User: Which surface of this PadR family transcriptional regulator from Oscillospiraceae does the antibody Fv cover?

Target: MSIKGSFKKGSLDMLVLALLTSGDKYGYEISQAIGERGSSVLRLPEGSLYPTLYRLEKDGHISSYRKQVGERRMRIYYHLEATGAEKLTELIEEYNAVNEAIQKILSGLGE

Starting Fv: VH: DVQLQESGPSLVKPSQTLSLTCSVTGDSVTDDIWSWIRKFPGNRLEYMGFVDEYGFIFYNPSLKSRISITRDTSKNQYYLDLNSVTTEDTATYYCANEGTGYWGQGTLVTVSA VL: DIVLTQSPATLSVTPGNSVSLSCRASQSIKKHLHWYQQKSHESPRLLIKYASTLASGIPSRFSGSGSGTDFTLSINSVETEDFGMYFCQQLSGWPLTFGGGTKLEIK

Predicted structure:
């Protein structure tokens, strides 16, 4: 696994929760939003989104529901729960703390 | 018009794998939620699992260690494999499309020695 | 799992009379409930979506109502083709579950 792969896997919970702060989305929308906003650097590891959604729902951070879209289509939408919003805040704080520590170390390389 | 047709064996021996095919016409298996549902003797219905438009596959936890759902978009089909069957798996098996609420005609599968 | 309890188990009715079938959920499912009809030797047929929306092609004598935990399917002036099994299904929690059914039979 590459460094980018390991980092993406560790961050996927945060990214999914962040995307749901702007409203409920179905799985394809979440996948596309990560690809578009991540400028290809944060492209989803193949097969990683479903395990992430399943785990987040099992833990109560998101919920899912079926929504009729048009006359013939059903989509599964995901909704951010209150505990998920709290988890997102924690994840962002942890990410920023780790990133700051890494930047301090890296800035020492340039003197 | 969406049509669904189940196919597969009507008799399976205990401990074997039950394998069924759902053939879909009038719509694409990539465009909606496609499920497997079974009806036991005595009219009890069980939702077994589904594949969604993105290709996500979800299983009923009661079956998770035994069930596999897959699809073949080039044939416009999706499949059910149920491993290690017992006589308690005797049921009529249906495939269904959730967007339209259409079900196939159902296929009775009997598990017996 | 969310349990759906349908009552009565069997309902005998003379054609022309109206009936109501009950489905109760073990927790709130808001309006995420479908009703299905299954006649002898046929596949289930979707009647009502999301508690109250009539599915395409279903006669207007069928209607649904309710929200939360208590839901009702009503058939105004039952016709002979209406006899059979009726199932409710919740779409709120995973796994999706069905009620035990109500058999509508001729009195």
């Amino acid at each position: 696994m590459s460094i980018k792969g390991s980092f993406k896997k560790g961050s996927l919970d945060m990214l999914v929760l962040a995307l749901l702060t702007s409203g409920d989305k179905y799985g394809y929308e979440i996948s596309q939003a990560i690809g578009e906003r991540g400028s290809s650097v944060l492209r989803l590891p193949e097969g990683s989104l479903y395990p992430t959604l399943y785990r987040l729902e099992k833990d109560g951070h998101i919920s899912s529901y079926r929504k009729q879209v048009g006359e013939r289509r059903m989509r599964i939408y995901y909704h951010l729960e209150a505990t998920g919003a709290e988890k997102l805040t924690e994840l962002i704080e942890e990410y920023n703390a780790v990133n700051e520590a890494i930047q301090k170390i890296l800035s020492g390389l340039g003197e | 018009d969406v049509q669904l047709q189940e196919s597969g064996p009507s008799l399976v021996k205990p401990s074997q794998t039950l394998s069924l095919t759902c053939s879909v016409t009038g719509d694409s298996v990539t465009d909606d939620i496609w499920s497997w549902i079974r009806k036991f003797p005595g009219n009890r219905l069980e939702y077994m699992g589904f594949v969604d438009e993105y290709g996500f596959i979800f299983y009923n936890p009661s079956l998770k260690s035994r069930i596999s759902i897959t699809r073949d978009t080039s044939k416009n089909q999706y499949y059910l494999d149920l491993n290690s069957v017992t006589t308690e798996d005797t049921a009529t098996y249906y495939c269904a499309n959730e967007g339209t609420g259409y079900w196939g005609q159902g296929t009775l599968v009997t598990v017996s020695a | 799992d969310i349990v759906l309890t349908q009552s009565p188990a069997t309902l005998s009715v003379t054609p022309g009379n109206s009936v109501s079938l009950s489905c109760r959920a073990s927790q709130s499912i808001k309006k995420h409930l479908h009703w299905y009809q299954q006649k002898s030797h046929e596949s289930p047929r979707l009647l009502i979506k999301y508690a109250s929306t009539l599915a395409s092609g279903i006669p207007s004598r069928f209607s649904g109502s309710g929200s939360g935990t208590d839901f009702t399917l009503s058939i105004n002036s039952v016709e002979t083709e209406d006899f059979g099994m009726y199932f409710c299904q919740q779409l709120s929690g995973w796994p999706l579950t069905f009620g035990g059914g109500t058999k509508l039979e001729i009195k």

Model: It covers the arginine-rich strands and loop between Ser64 and Tyr78, plus a helical patch around Tyr28 and Tyr50. H: and L: mark the binder's heavy and light chains, numbered sequentially, and target residues have no prefix. All structures and binding outcomes here are predictions, with no measurements behind them.

User: Does H:D52N + L:W94H make the binder stick better?

Model: Yes, predicted binding improves. In CDR-L3, L:Trp94 only grazes Arg66, whereas histidine hydrogen-bonds to Ser64, and L:Leu91 gains a backbone bond with Arg66. Neither residue at H:52 makes a steady contact, but the mutations cannot be credited separately. Both enter the template, the best design so far, on which each round builds.

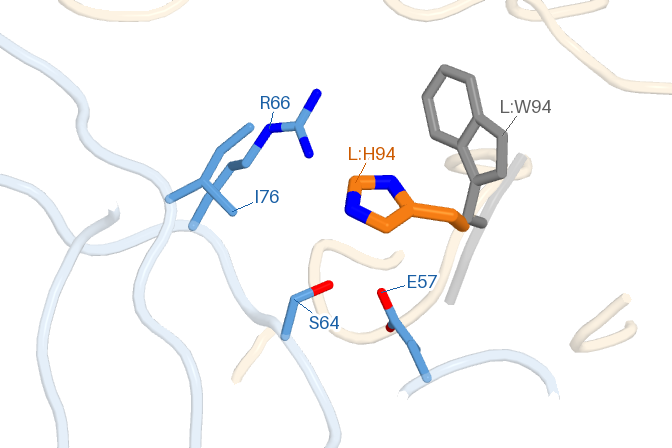
L:W94H near Ser64 and Arg66, with the old side chain gray, the new one orange and target residues blue. The close-ups each come from a single predicted structure, whose polar contacts are dashed; only those that persist from model to model count as bonds in the text.

User: How would you characterise H:E98Q + L:S92D?

Model: Predicted binding is greatly impaired, so the template stays. H:Glu98 in CDR-H3 forms a salt bridge with Arg66, while L:Ser92 only brushes Ser64 and Tyr65. The variant cannot be placed reliably, but losing the charge that pairs with Arg66 is a plausible cause.

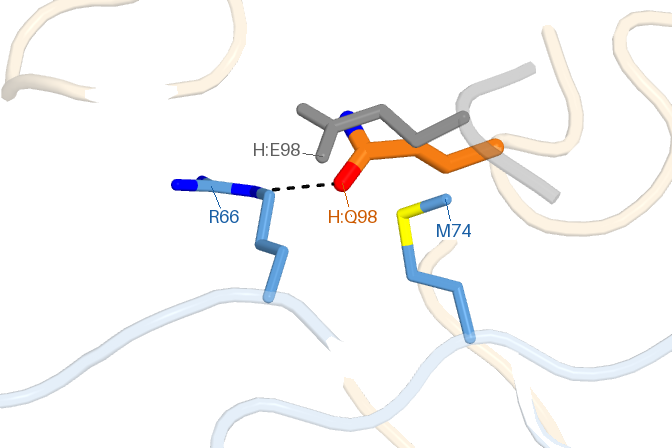
H:E98Q beside Arg66 and Met74.

User: How does H:Y54F + H:G99D stack up against the template?

Model: Far behind it in predicted binding. In the template, H:Tyr54 rests against Gly27, Tyr28 and Tyr50, and the H:Gly99 backbone bonds to Gln68. With no trustworthy model of the new complex, crowding where glycine sat is only a guess.

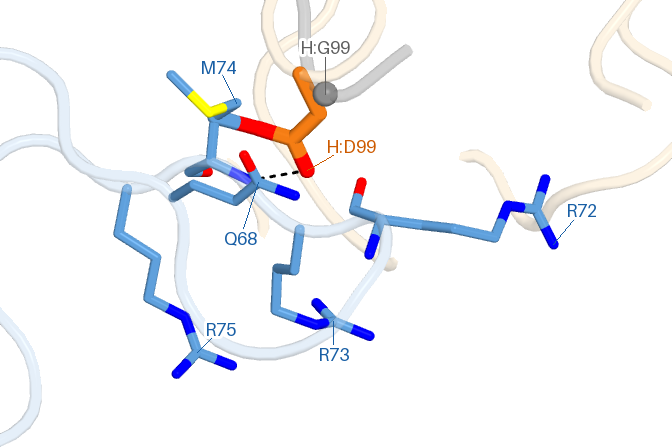
H:G99D near Gln68, Arg72 and Met74.

User: Does H:Y54D + L:S92I weaken or strengthen binding?

Model: It strengthens predicted binding, and both mutations join the template. In CDR-H2, aspartate replaces the ring and hydrogen-bonds to Tyr50 and the Tyr28 backbone, while H:Asn52 also bonds to Tyr50. L:92 stays peripheral and L:Leu91 loses its backbone bond, so the new polar contacts are the likelier explanation.

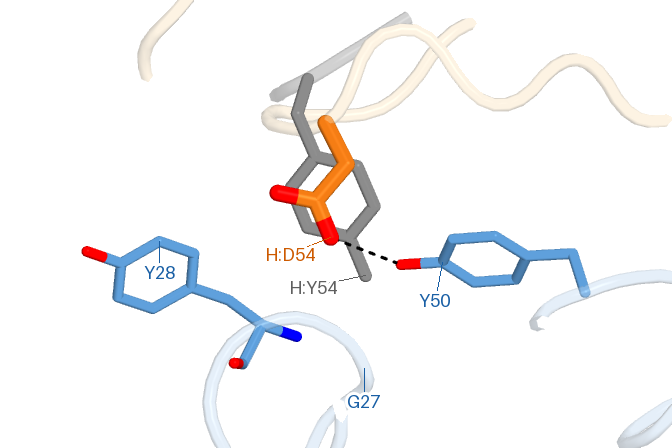
H:Y54D beside Gly27, Tyr28 and Tyr50.

User: Is H:W34Y + L:P95L tighter, looser or the same?

Model: Tighter, as modelled, and both are carried forward. Neither position touches the target steadily, before or after, so the effect is presumably indirect. L:Leu91 and L:Gly93 gain backbone bonds with Arg66 and Ser64, and H:Asp32 gains a salt bridge to Arg73. Two contacts with Arg72 and the bond from L:His94 to Ser64 are lost.

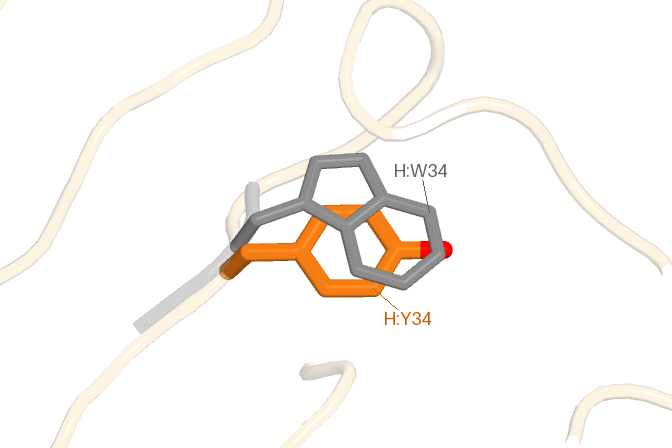
H:W34Y, with no target residue close enough to draw.

User: Is H:E98K + L:I92V better, worse or a tie?

Model: Far worse, by prediction. Lysine gives up the Arg66 salt bridge and lies against Arg72, and H:Gly99 loses its bond to Gln68. L:92 remains marginal, which points to the positive charge placed among arginines.

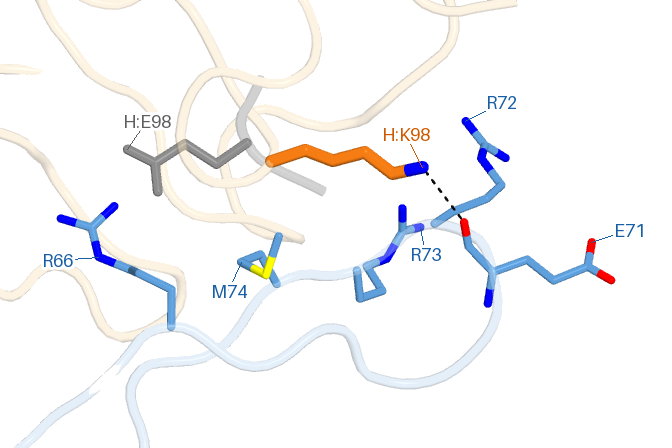
H:E98K near Arg66, Arg72 and Met74.

User: Does H:E98D + H:G99S improve binding?

Model: No, computed binding gets worse. Aspartate still pairs with Arg66 but no longer reaches Met74. Serine keeps the Gln68 bond and adds contacts from Arg72 to Met74, yet H:Asp31 and H:Asp32 lose interactions with Arg73. Preserving charge alone seems insufficient in this loop.

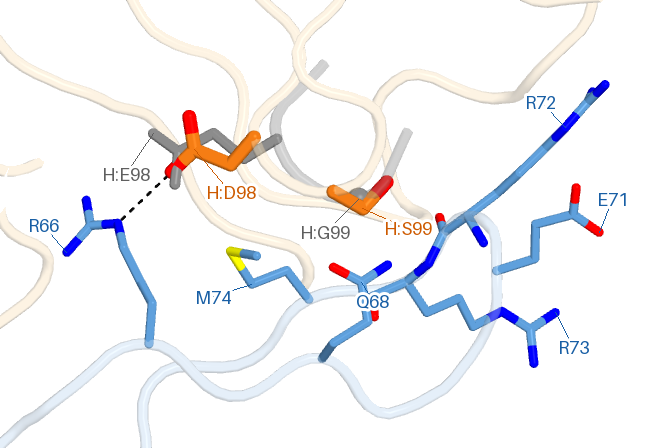
H:E98D + H:G99S near Arg66, Gln68 and Arg73.

User: What is the outcome of H:D54W + H:F56V?

Model: Predicted binding is about unchanged, so the template stands. Tryptophan spreads over the helical patch, including Tyr28, Leu49 and Tyr50, and valine keeps phenylalanine's contact with Tyr50. The added packing may offset the lost hydrogen bonds from H:54 and H:Asn52 to Tyr50.

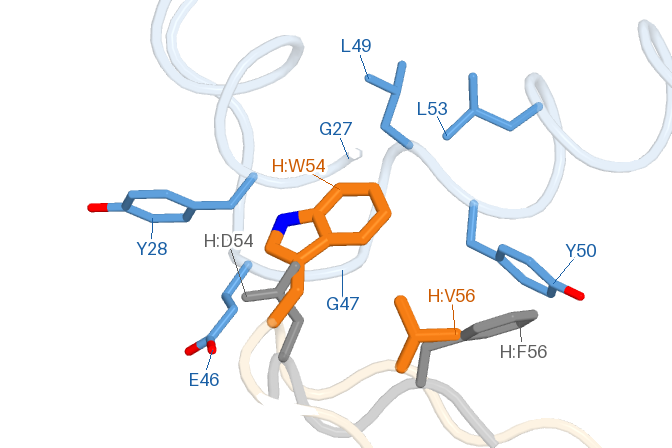
H:D54W + H:F56V beside Tyr28, Leu49 and Tyr50.

User: Where does L:H32Y + L:H94F stand against the template?

Model: Roughly level in the predictions, and it is not kept. Either ring at L:32 leans on Tyr65. At L:94, phenylalanine trades a hydrogen bond to Tyr78 for wider packing against Tyr54, Ser64, Ile76 and Tyr78, apparently an even exchange.

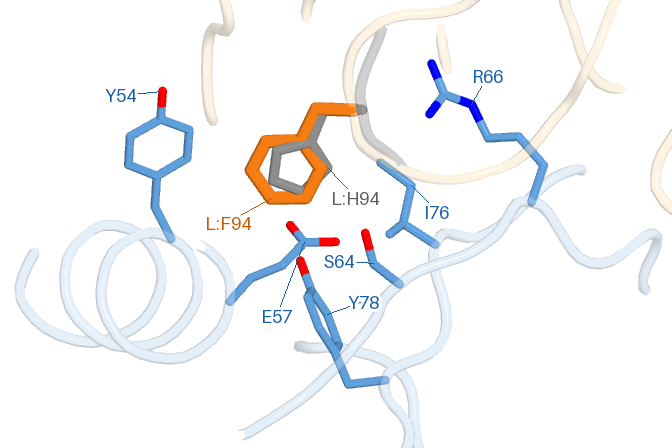
L:H94F near Tyr54, Ile76 and Tyr78.

User: Does H:D31E + H:G99Y strengthen or weaken binding?

Model: It weakens modelled binding. H:Glu31 keeps aspartate's contacts with Arg73 and Arg75. Tyrosine makes broad contact with the target loop but loses glycine's backbone bond to Gln68, and the salt bridge from H:Asp32 to Arg73 disappears. Bulk at H:99 probably disturbs its neighbours.

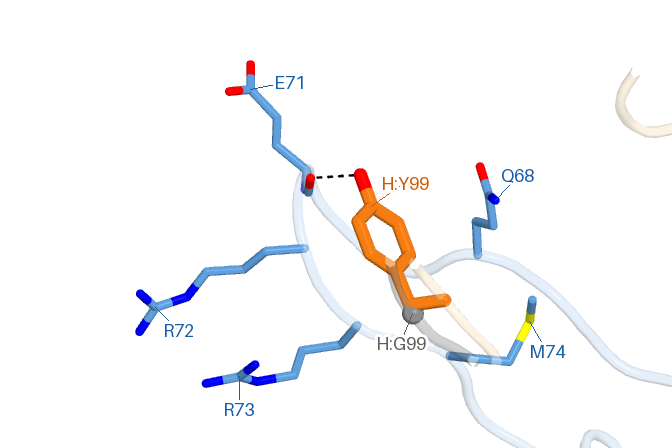
H:G99Y beside Gln68 and Glu71 through Met74.

User: What is the verdict on H:G99E + L:L91E?

Model: Much looser, as predicted. H:Glu99 reaches Gln68 with its side chain, but glycine's backbone bond goes, as do those from L:91 to Arg66 and from L:Tyr50 to Gln68. Extra acids seem unable to replace that fit, even on a basic surface.

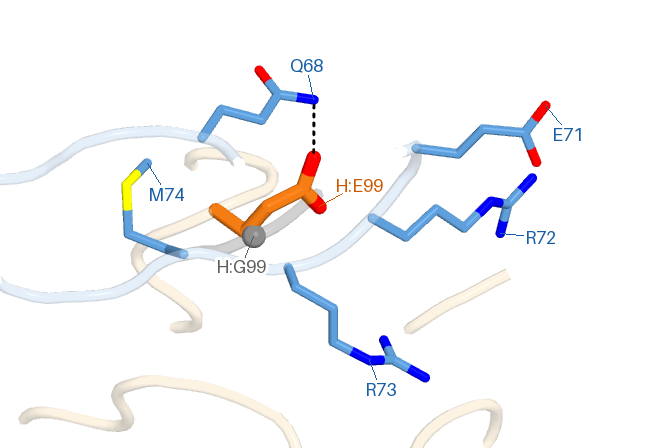
H:G99E near Gln68, Arg72 and Arg73.

User: How would you tag H:F50G + H:F56Y?

Model: A predicted tie, leaving the template as it is. Glycine abandons the packing of H:Phe50 against Arg66 and Ile76, while H:56 still touches Tyr50. H:Phe58 now meets Ile76, which may compensate.

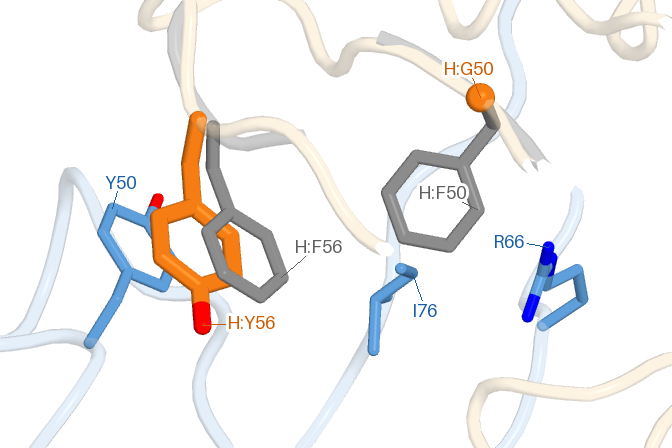
H:F50G + H:F56Y near Tyr50, Arg66 and Ile76.

User: Does H:D32E + H:D54P help the binder hold on?

Model: No, it is expected to bind worse. The longer acid at H:32 moves its salt bridge from Arg73 to Arg75. Proline still touches Tyr50, but the hydrogen bonds to it from H:54 and H:Asn52 vanish. Either mutation could be responsible.

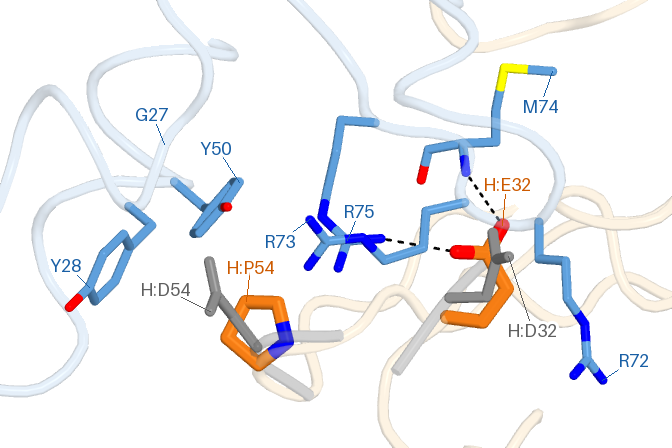
H:D32E + H:D54P near Tyr50, Arg73 and Arg75.

User: How would you describe H:D31N + H:D54E?

Model: Computed binding is essentially unchanged, and neither is adopted. Asparagine loses the Arg73 salt bridge but keeps the backbone bonds to Arg73 and Arg75, suggesting that this charge is dispensable. Glutamate preserves the hydrogen bond to Tyr50.

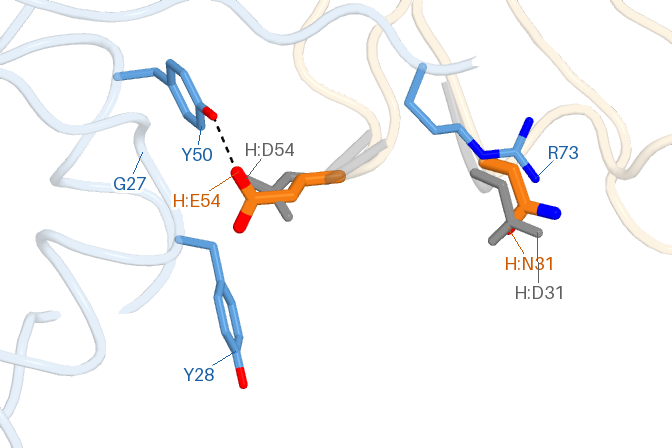
H:D31N + H:D54E near Tyr28, Tyr50 and Arg73.

User: How does L:Y50D + L:L91R compare with the template?

Model: It falls behind in predicted binding. L:Tyr50 in CDR-L2 bonds to the backbone of Arg66 and Gln68, whereas the short aspartate makes no steady contact. L:Arg91 loses leucine's backbone bond and puts a positive charge beside Arg66. Both changes plausibly cost something.

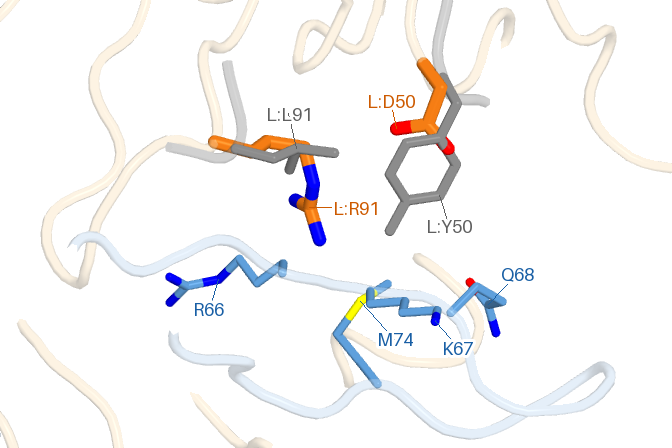
L:Y50D + L:L91R beside Arg66, Lys67 and Gln68.

User: Does H:D31R + H:I33V weaken or strengthen binding?

Model: Neither; predicted binding is steady and the template stays. H:Arg31 keeps its backbone bonds despite the like charge of Arg73. Valine retains isoleucine's contacts with Met74 and Ile76 but loses Arg75. A new salt bridge from H:Asp27 to Arg72 may cushion these changes.

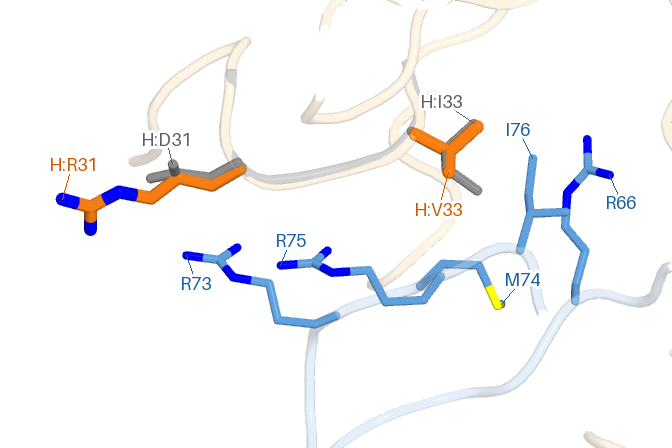
H:D31R + H:I33V near Arg73 through Ile76.

User: Is H:I33V + L:L91I tighter, looser or the same?

Model: Looser, by prediction. Valine again loses Arg75, and L:Ile91 touches Arg66 without leucine's backbone bond. Since valine is tolerated in the previous round, isoleucine's branching near the backbone is the likelier cause, though neither mutation is tested alone.

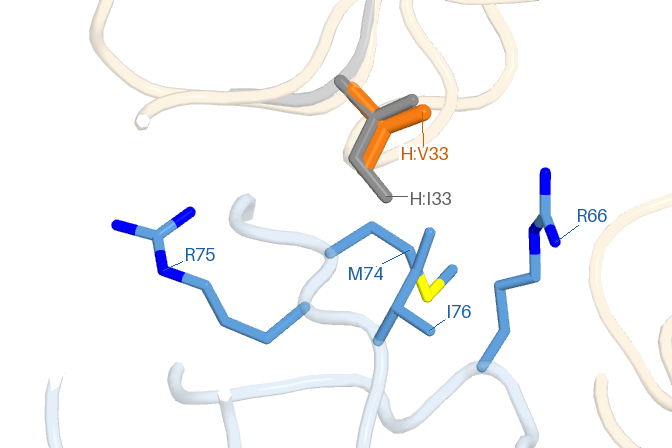
H:I33V beside Met74, Arg75 and Ile76.

User: Which design comes out best overall?

Model: The template carrying H:W34Y + H:D52N + H:Y54D + L:S92I + L:W94H + L:P95L. It is predicted to bind far better than the start, with a confidently modelled interface.

Final Fv: VH: DVQLQESGPSLVKPSQTLSLTCSVTGDSVTDDIYSWIRKFPGNRLEYMGFVNEDGFIFYNPSLKSRISITRDTSKNQYYLDLNSVTTEDTATYYCANEGTGYWGQGTLVTVSA VL: DIVLTQSPATLSVTPGNSVSLSCRASQSIKKHLHWYQQKSHESPRLLIKYASTLASGIPSRFSGSGSGTDFTLSINSVETEDFGMYFCQQLIGHLLTFGGGTKLEIK

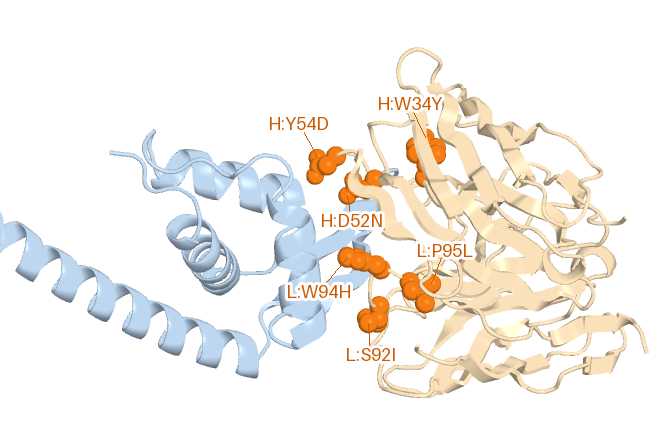
The final complex, with the target pale blue, the binder pale orange and the side chains that differ from the start as orange spheres.

User: What does this target want from a binder?

Model: The predictions favor surrounding Arg66, with glutamate at H:98 for the salt bridge, leucine at L:91 for packing and backbone pairing, and tyrosine at L:50 to reach the strand's backbone. They favor glycine at H:99, where every replacement fares worse, although always alongside another mutation.

Along Arg73 to Ile76, they favor keeping aspartate at H:32 and an aliphatic residue at H:33, while H:31 appears to work mainly through its backbone. The target's Tyr50 suits hydrogen-bond partners such as H:Asn52 and an acid at H:54, though a tryptophan variant there holds level. L:94 accepts histidine or phenylalanine.

The predictions argue against removing the acid at H:98, putting positive charge near Arg66, and trading backbone hydrogen bonds for extra bulk or charge.